We begin with an antibody Fv set against a putative acetyltransferase from Termititenax. It sits across a helix and the neighbouring strand, with CDR-H3 in the middle, CDR-H1 and CDR-H2 on the helix side, and the light chain along the strand.

The target sequence: MHKIITINNCTAGRVEYTIAADELQILDVYVQPEYRRQGLAENALRELFGENPRLNNAYLEVRVSNQAALNLYLKLGFTKTGLRKNYYSTPVEDAVLLRKELTRVV

The starting design: VH: QVQLVQSGAEVKKPGSSVKVSCKASGGSISDLIISWVRQAPGQGLEWMGWIISGPSNTNYAQKFQGRVIITADESSNTAYMELNSLKSEDTAVYYCAKLPLAIFLNIDILDEEDIEIWGQGTMVTVSS VL: DIVLTQTPLSLPVSLGDQASISCRSSQSLLDSDGNNSLHWYLQKPGQSPKLLIYKASNRYSGVPDRFSGSGSGTDFTLKISRVEAEDLGVYFCSQLSLKTPMTFGAGTKLELK

Every structure and binding outcome here is computed rather than measured. Numbering runs sequentially along each chain; binder residues carry VH or VL, and all others belong to the target. A script chooses the replacements, and we compare each trial with the best design so far, the template.

Trial 1 is VL p.Leu98Gln, in CDR-L3, where the leucine rests against Leu74 on the helix. According to the structural model, it increases binding, and it becomes the template. The glutamine lies against Thr79 and hydrogen-bonds to the Lys80 backbone, while VH Phe104 takes up Leu74. An amide probably suits the exposed backbone of this strand.

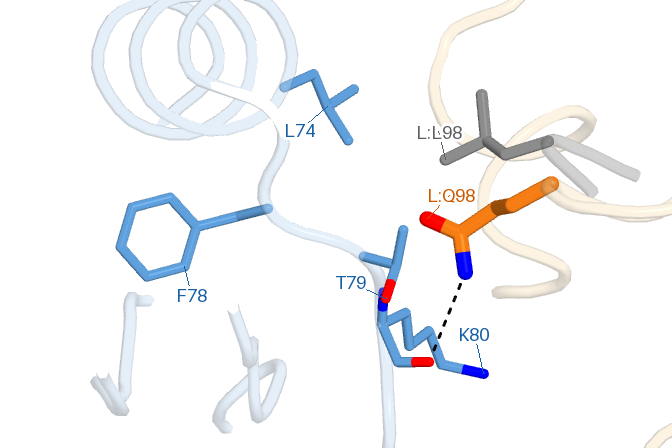
VL p.Leu98Gln with Leu74, Phe78, Thr79 and Lys80; close-ups show the old side chain in gray, the new in orange and target residues in blue. Only one of the repeated predictions is pictured each time, with dashes for its possible hydrogen bonds; only those that persist from model to model count as bonds in the text.

Trial 2, VH p.Ile52Glu, alters a CDR-H2 residue that also leans on Leu74. Were the binder to take it on, the predicted result would be a large loss of binding. The glutamate finds no stable partner and the pose shifts. A charge is presumably a poor substitute beside a hydrophobic leucine.

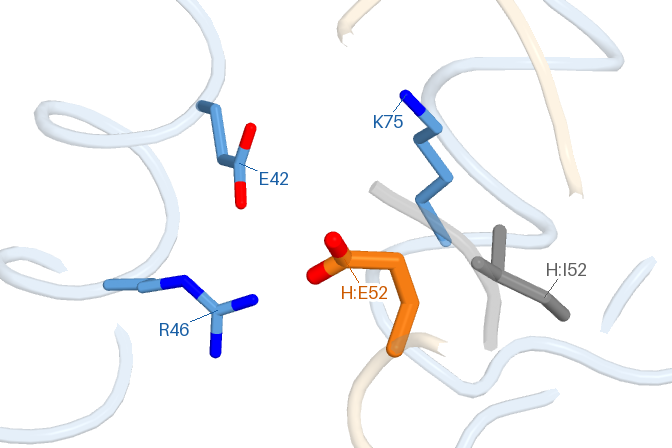
VH p.Ile52Glu with Glu42, Arg46 and Lys75, the old binder laid onto the new pose.

Trial 3, VH p.Phe104Leu, changes the CDR-H3 ring covering Leu74. Swapped into the template, it does not appreciably alter predicted binding. Leucine still packs there, so the ring seems dispensable, but we keep the template.

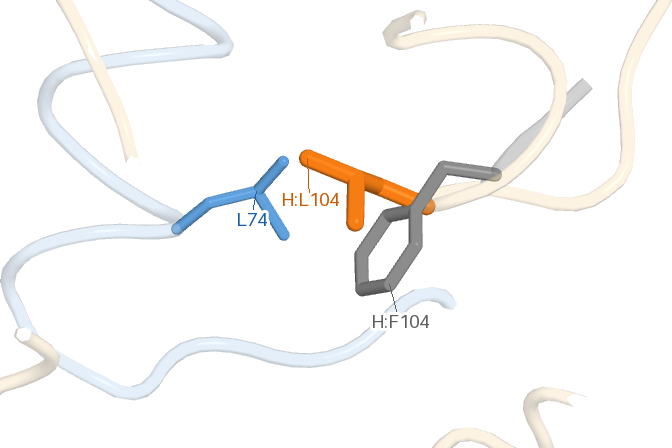
VH p.Phe104Leu with Leu74.

Trial 4 is VL p.Asp33Ala. This CDR-L1 aspartate forms a salt bridge with Lys80, lies against Gly82 and Leu83, and hydrogen-bonds to the Leu83 backbone. The variant is predicted to be affinity-preserving. Alanine retains only the Leu83 packing, which suggests that those polar contacts, attractive as they look, add little.

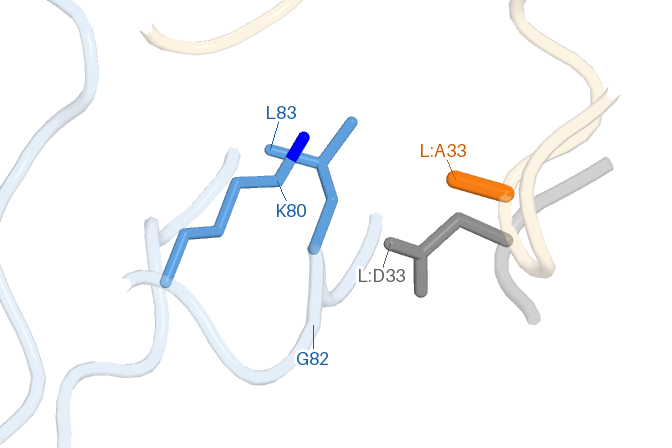
VL p.Asp33Ala with Lys80, Gly82 and Leu83.

Trial 5, VH p.Asp31Gly, removes a CDR-H1 aspartate that pairs with Arg37 in the starting model and bonds through its backbone to Asn71. According to the model, binding decreases. Glycine only grazes Asn71; the missing charge or a looser loop could be responsible.

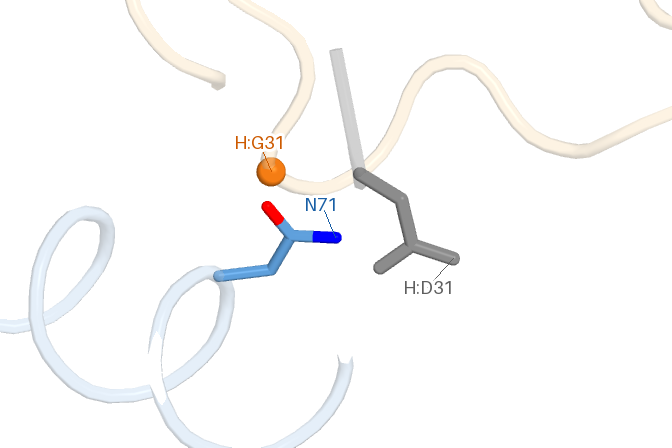
VH p.Asp31Gly with Asn71, the old binder laid onto the new pose.

Trial 6 returns to the ring over Leu74 with VH p.Phe104Ile. Were the binder to adopt it, we would expect a loss of binding. Isoleucine hardly reaches Leu74. Since leucine is tolerated, shape is the likely issue: branching next to the backbone may keep the side chain from its partner.

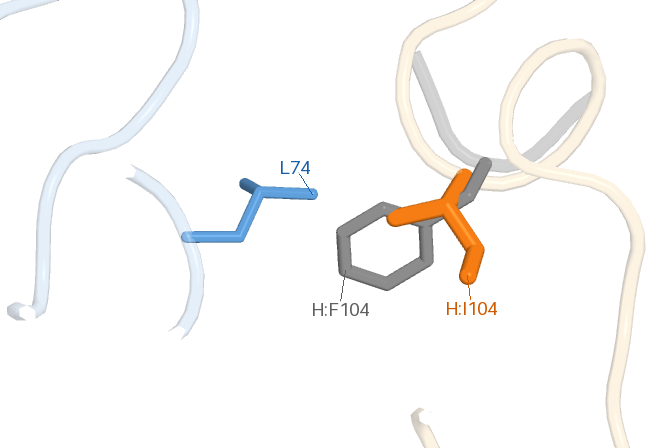
VH p.Phe104Ile with Leu74.

Trial 7 combines VH p.Ile103Leu + VL p.Gln98Ala. The isoleucine has no lasting target contact, while the glutamine holds Thr79 and the Lys80 backbone. In the template, the pair impairs predicted binding. Neither new residue engages the target, and VH Phe104 leaves Leu74. Losing the amide is a plausible cause, although the replacements are not tested separately.

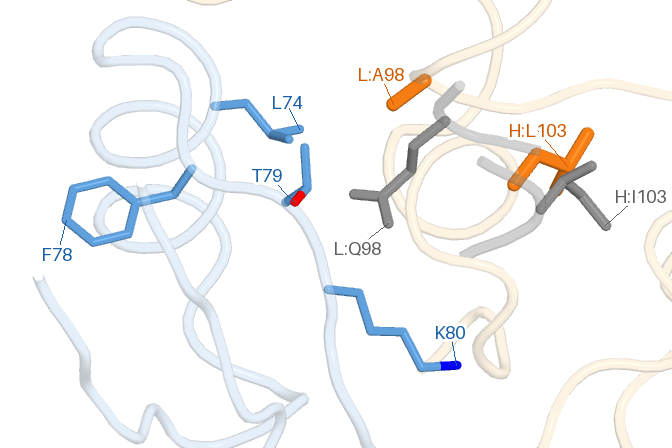
VH p.Ile103Leu + VL p.Gln98Ala with Leu74, Phe78, Thr79 and Lys80.

Trial 8, VL p.Ser32Arg, changes a CDR-L1 serine that just brushes Thr81. The variant is computed to be affinity-preserving. Arginine makes no steady contact, so this position appears peripheral.

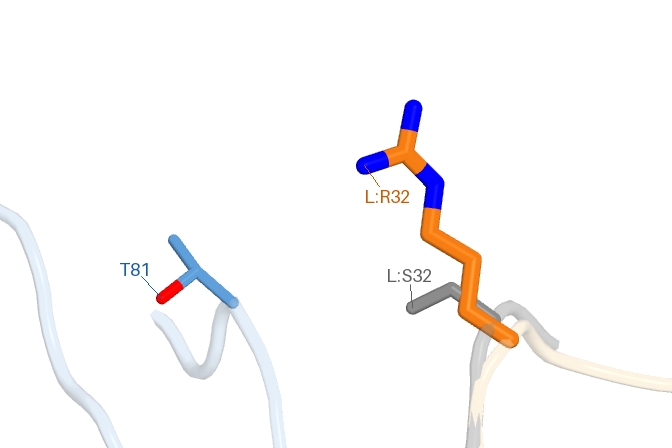
VL p.Ser32Arg with Thr81.

Trial 9 is VH p.Ser53Asp + VL p.Asp33Phe. The serine, in CDR-H2, rests on Lys75, and the aspartate is our Lys80 partner. According to the structural model, the pair decreases binding. VH Asp53 scarcely meets Lys75 despite the opposite charge. VL Phe33 lies on Gly82 and Leu83, but the salt bridge from VL Asp31 to Lys80 disappears too. Either replacement could be at fault.

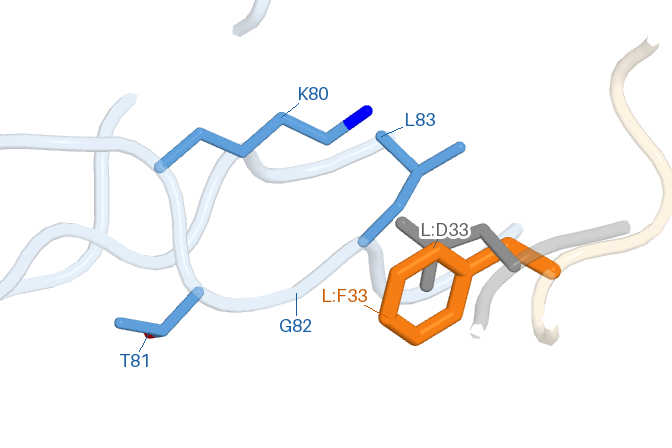
VL p.Asp33Phe with Lys80, Thr81, Gly82 and Leu83.

Trial 10, VH p.Asp31Asn + p.Asp114Tyr, replaces the aspartate by Arg37 and Asn71 and a CDR-H3 aspartate against Gln67. With both, the predicted result would be a severe loss of binding. The model cannot place this variant reliably, so we have no contacts to explain why.

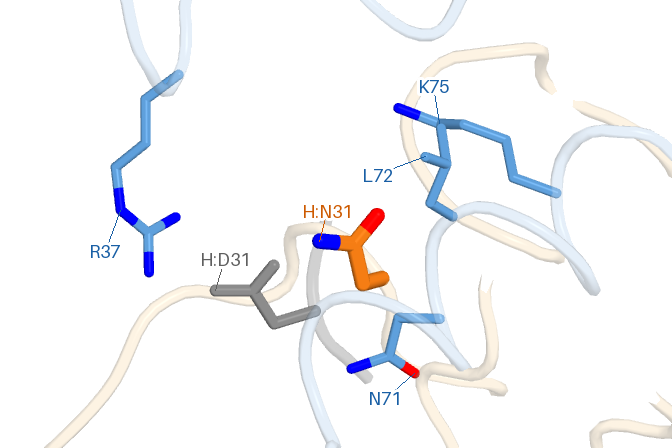
VH p.Asp31Asn with Arg37, Asn71, Leu72 and Lys75, the variant laid onto the earlier design's pose.

Trial 11, VL p.Asp31Phe + p.Asp33Gly, removes both aspartates that pair with Lys80. Swapped into the template, the change leaves predicted binding about the same. The phenylalanine has no regular partner, and the glycine skims Leu83 and Lys85. Both salt bridges thus seem expendable, though added CDR-H3 packing on Val96 and Ser65 may compensate.

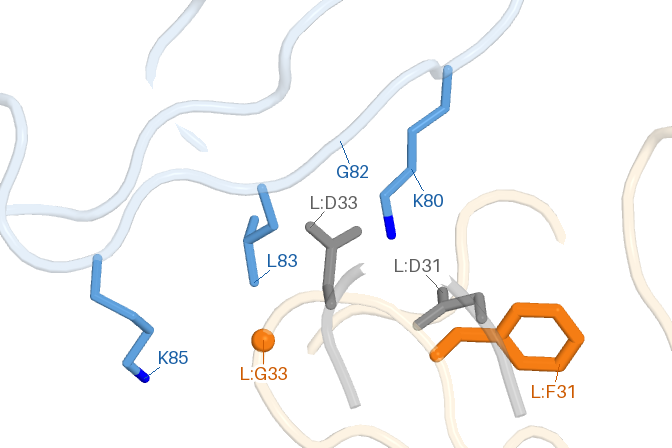
VL p.Asp31Phe + p.Asp33Gly with Lys80, Gly82, Leu83 and Lys85.

Trial 12 is VH p.Ile33Asn + VL p.Asp33Tyr, changing a CDR-H1 isoleucine at the fringe of Leu74 and, again, the aspartate by Lys80. The variant is predicted to be strongly affinity-lowering. The asparagine stays marginal and the tyrosine packs on Gly82 and Leu83, while VL Gln98 loses its hold on the strand and VL Asp31 its salt bridge. The ring may displace the light chain, or the asparagine may disturb the hydrophobic patch.

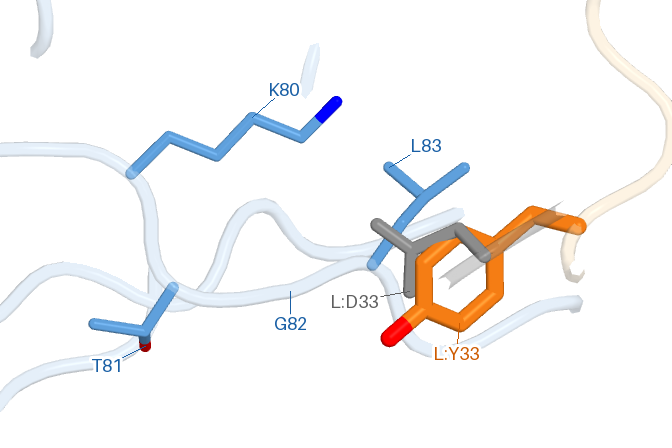
VL p.Asp33Tyr with Lys80, Thr81, Gly82 and Leu83.

Trial 13, VH p.Ser53Thr + VL p.Gln98Asp, changes the serine on Lys75 and the glutamine on Thr79 and Lys80. According to the model, binding decreases. Each new residue only brushes its lysine. Aspartate is shorter and cannot donate a side-chain hydrogen bond, which may matter, but the threonine could also contribute.

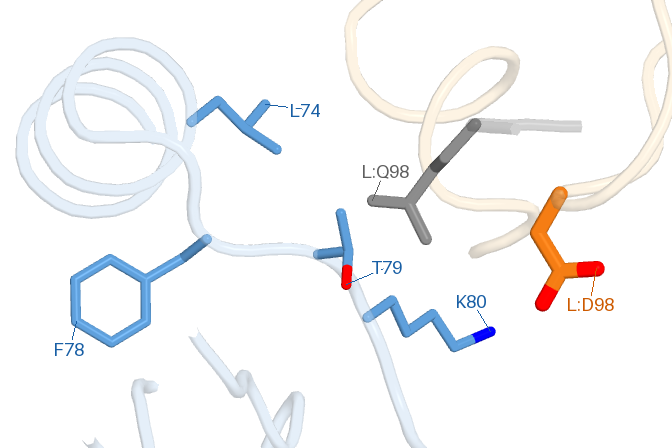
VL p.Gln98Asp with Leu74, Phe78, Thr79 and Lys80.

Trial 14, VH p.Leu101Phe, enlarges a CDR-H3 residue lying on Gln67 and Leu70. Were the binder to take it on, we would expect essentially no change in binding. The ring keeps Gln67 and trades Leu70 for Asn71 and Leu74, apparently an even exchange along the helix.

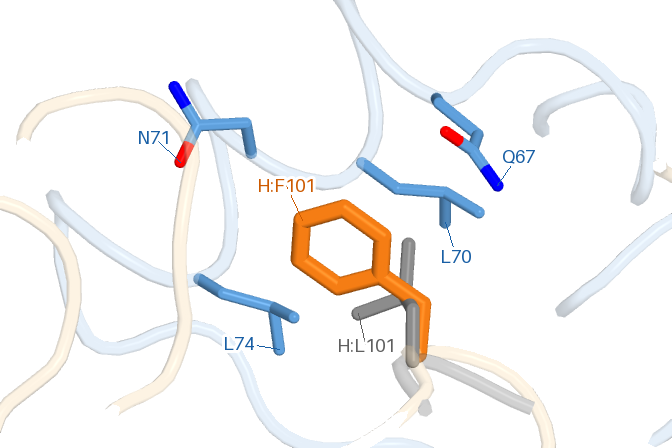
VH p.Leu101Phe with Gln67, Leu70, Asn71 and Leu74.

Trial 15 is VH p.Asp111Asn + VL p.Lys99Asn. The CDR-H3 aspartate sits against Gln67, and the CDR-L3 lysine lightly touches Thr79. Placed in the template, the pair makes little difference to predicted binding. VH Asn111 grazes Gln67 and VL Asn99 has no steady contact, suggesting that neither charge is essential.

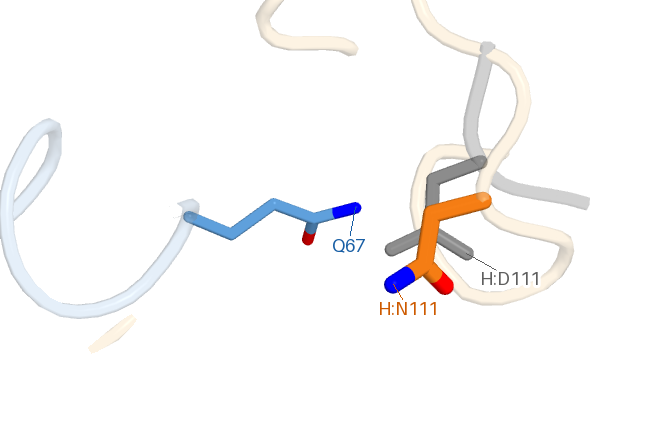
VH p.Asp111Asn with Gln67.

Trial 16, VH p.Leu110Lys + p.Asp111Asn, changes the CDR-H3 leucine on Val64 and its neighbour on Gln67. The variant is predicted to be affinity-enhancing and becomes the template. Lysine lies along Val64 and Ser65, while asparagine packs against Gln67 and hydrogen-bonds to the Ser65 backbone. That bond is absent in trial 15, so the two may cooperate in fitting this target loop; we cannot credit either alone.

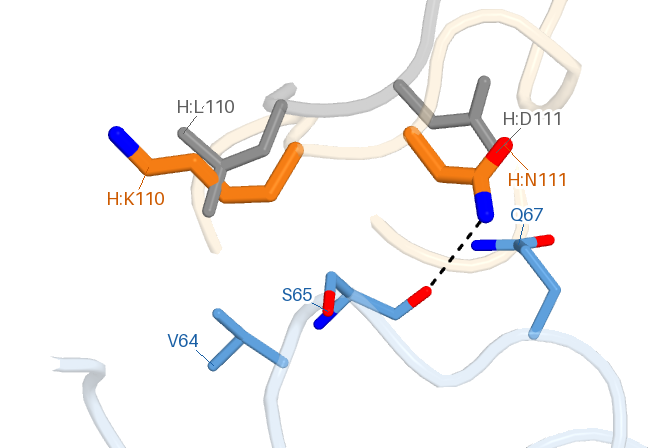
VH p.Leu110Lys + p.Asp111Asn with Val64, Ser65 and Gln67.

Trial 17, VH p.Lys110Pro + p.Asn111Ser, replaces those same residues on Val64, Ser65 and Gln67. According to the structural model, binding is largely unaffected, and the template stays. Proline covers Val64 and Ser65, and serine hydrogen-bonds to Gln67. Packing with a neutral polar neighbour therefore seems to matter more than the lysine's charge.

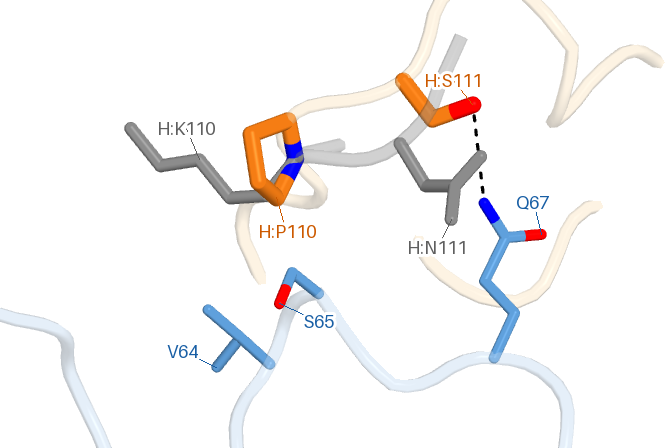
VH p.Lys110Pro + p.Asn111Ser with Val64, Ser65 and Gln67.

The best design overall is that of trial 16, carrying VL p.Leu98Gln + VH p.Leu110Lys + VH p.Asp111Asn. Its interface is modelled with confidence, and it is predicted to bind far better than the start.

The final design: VH: QVQLVQSGAEVKKPGSSVKVSCKASGGSISDLIISWVRQAPGQGLEWMGWIISGPSNTNYAQKFQGRVIITADESSNTAYMELNSLKSEDTAVYYCAKLPLAIFLNIDIKNEEDIEIWGQGTMVTVSS VL: DIVLTQTPLSLPVSLGDQASISCRSSQSLLDSDGNNSLHWYLQKPGQSPKLLIYKASNRYSGVPDRFSGSGSGTDFTLKISRVEAEDLGVYFCSQLSQKTPMTFGAGTKLELK

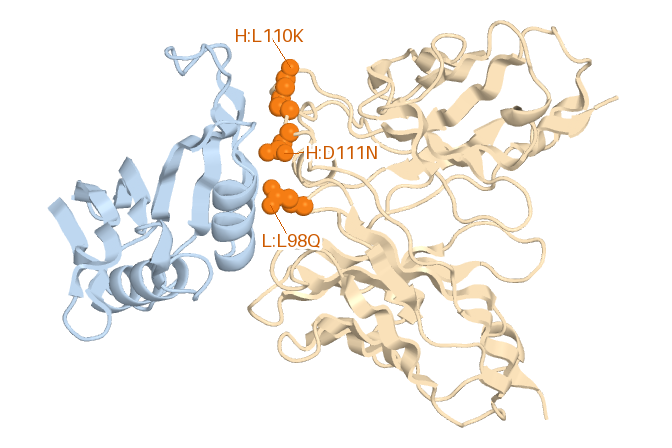
The whole final complex, with the target in pale blue, the binder in pale orange and side chains that differ from the start as orange spheres.

So what does this target want? On the helix, the predictions favor hydrophobic cover: isoleucine at VH 52 and phenylalanine or leucine at VH 104 for Leu74, and leucine or phenylalanine at VH 101 beside Gln67. VH Leu105 and VH Ile107, never varied, extend that cover to Leu70, Val64 and Lys80. Along the strand, they favor glutamine at VL 98, which in the final model bonds to the backbones of Phe78 and Lys80. At Val64, Ser65 and Gln67, they favor lysine or proline at VH 110, paired respectively with asparagine or serine at VH 111. The VL salt bridges to Lys80 appear optional.

The predictions argue against glutamate at VH 52, isoleucine at VH 104 and giving up the aspartate at VH 31. With less certainty, because these come only in pairs, they also discourage shortening VL Gln98, changing VH Ser53, VH Ile33 or VH Asp114, and putting an aromatic ring at VL 33.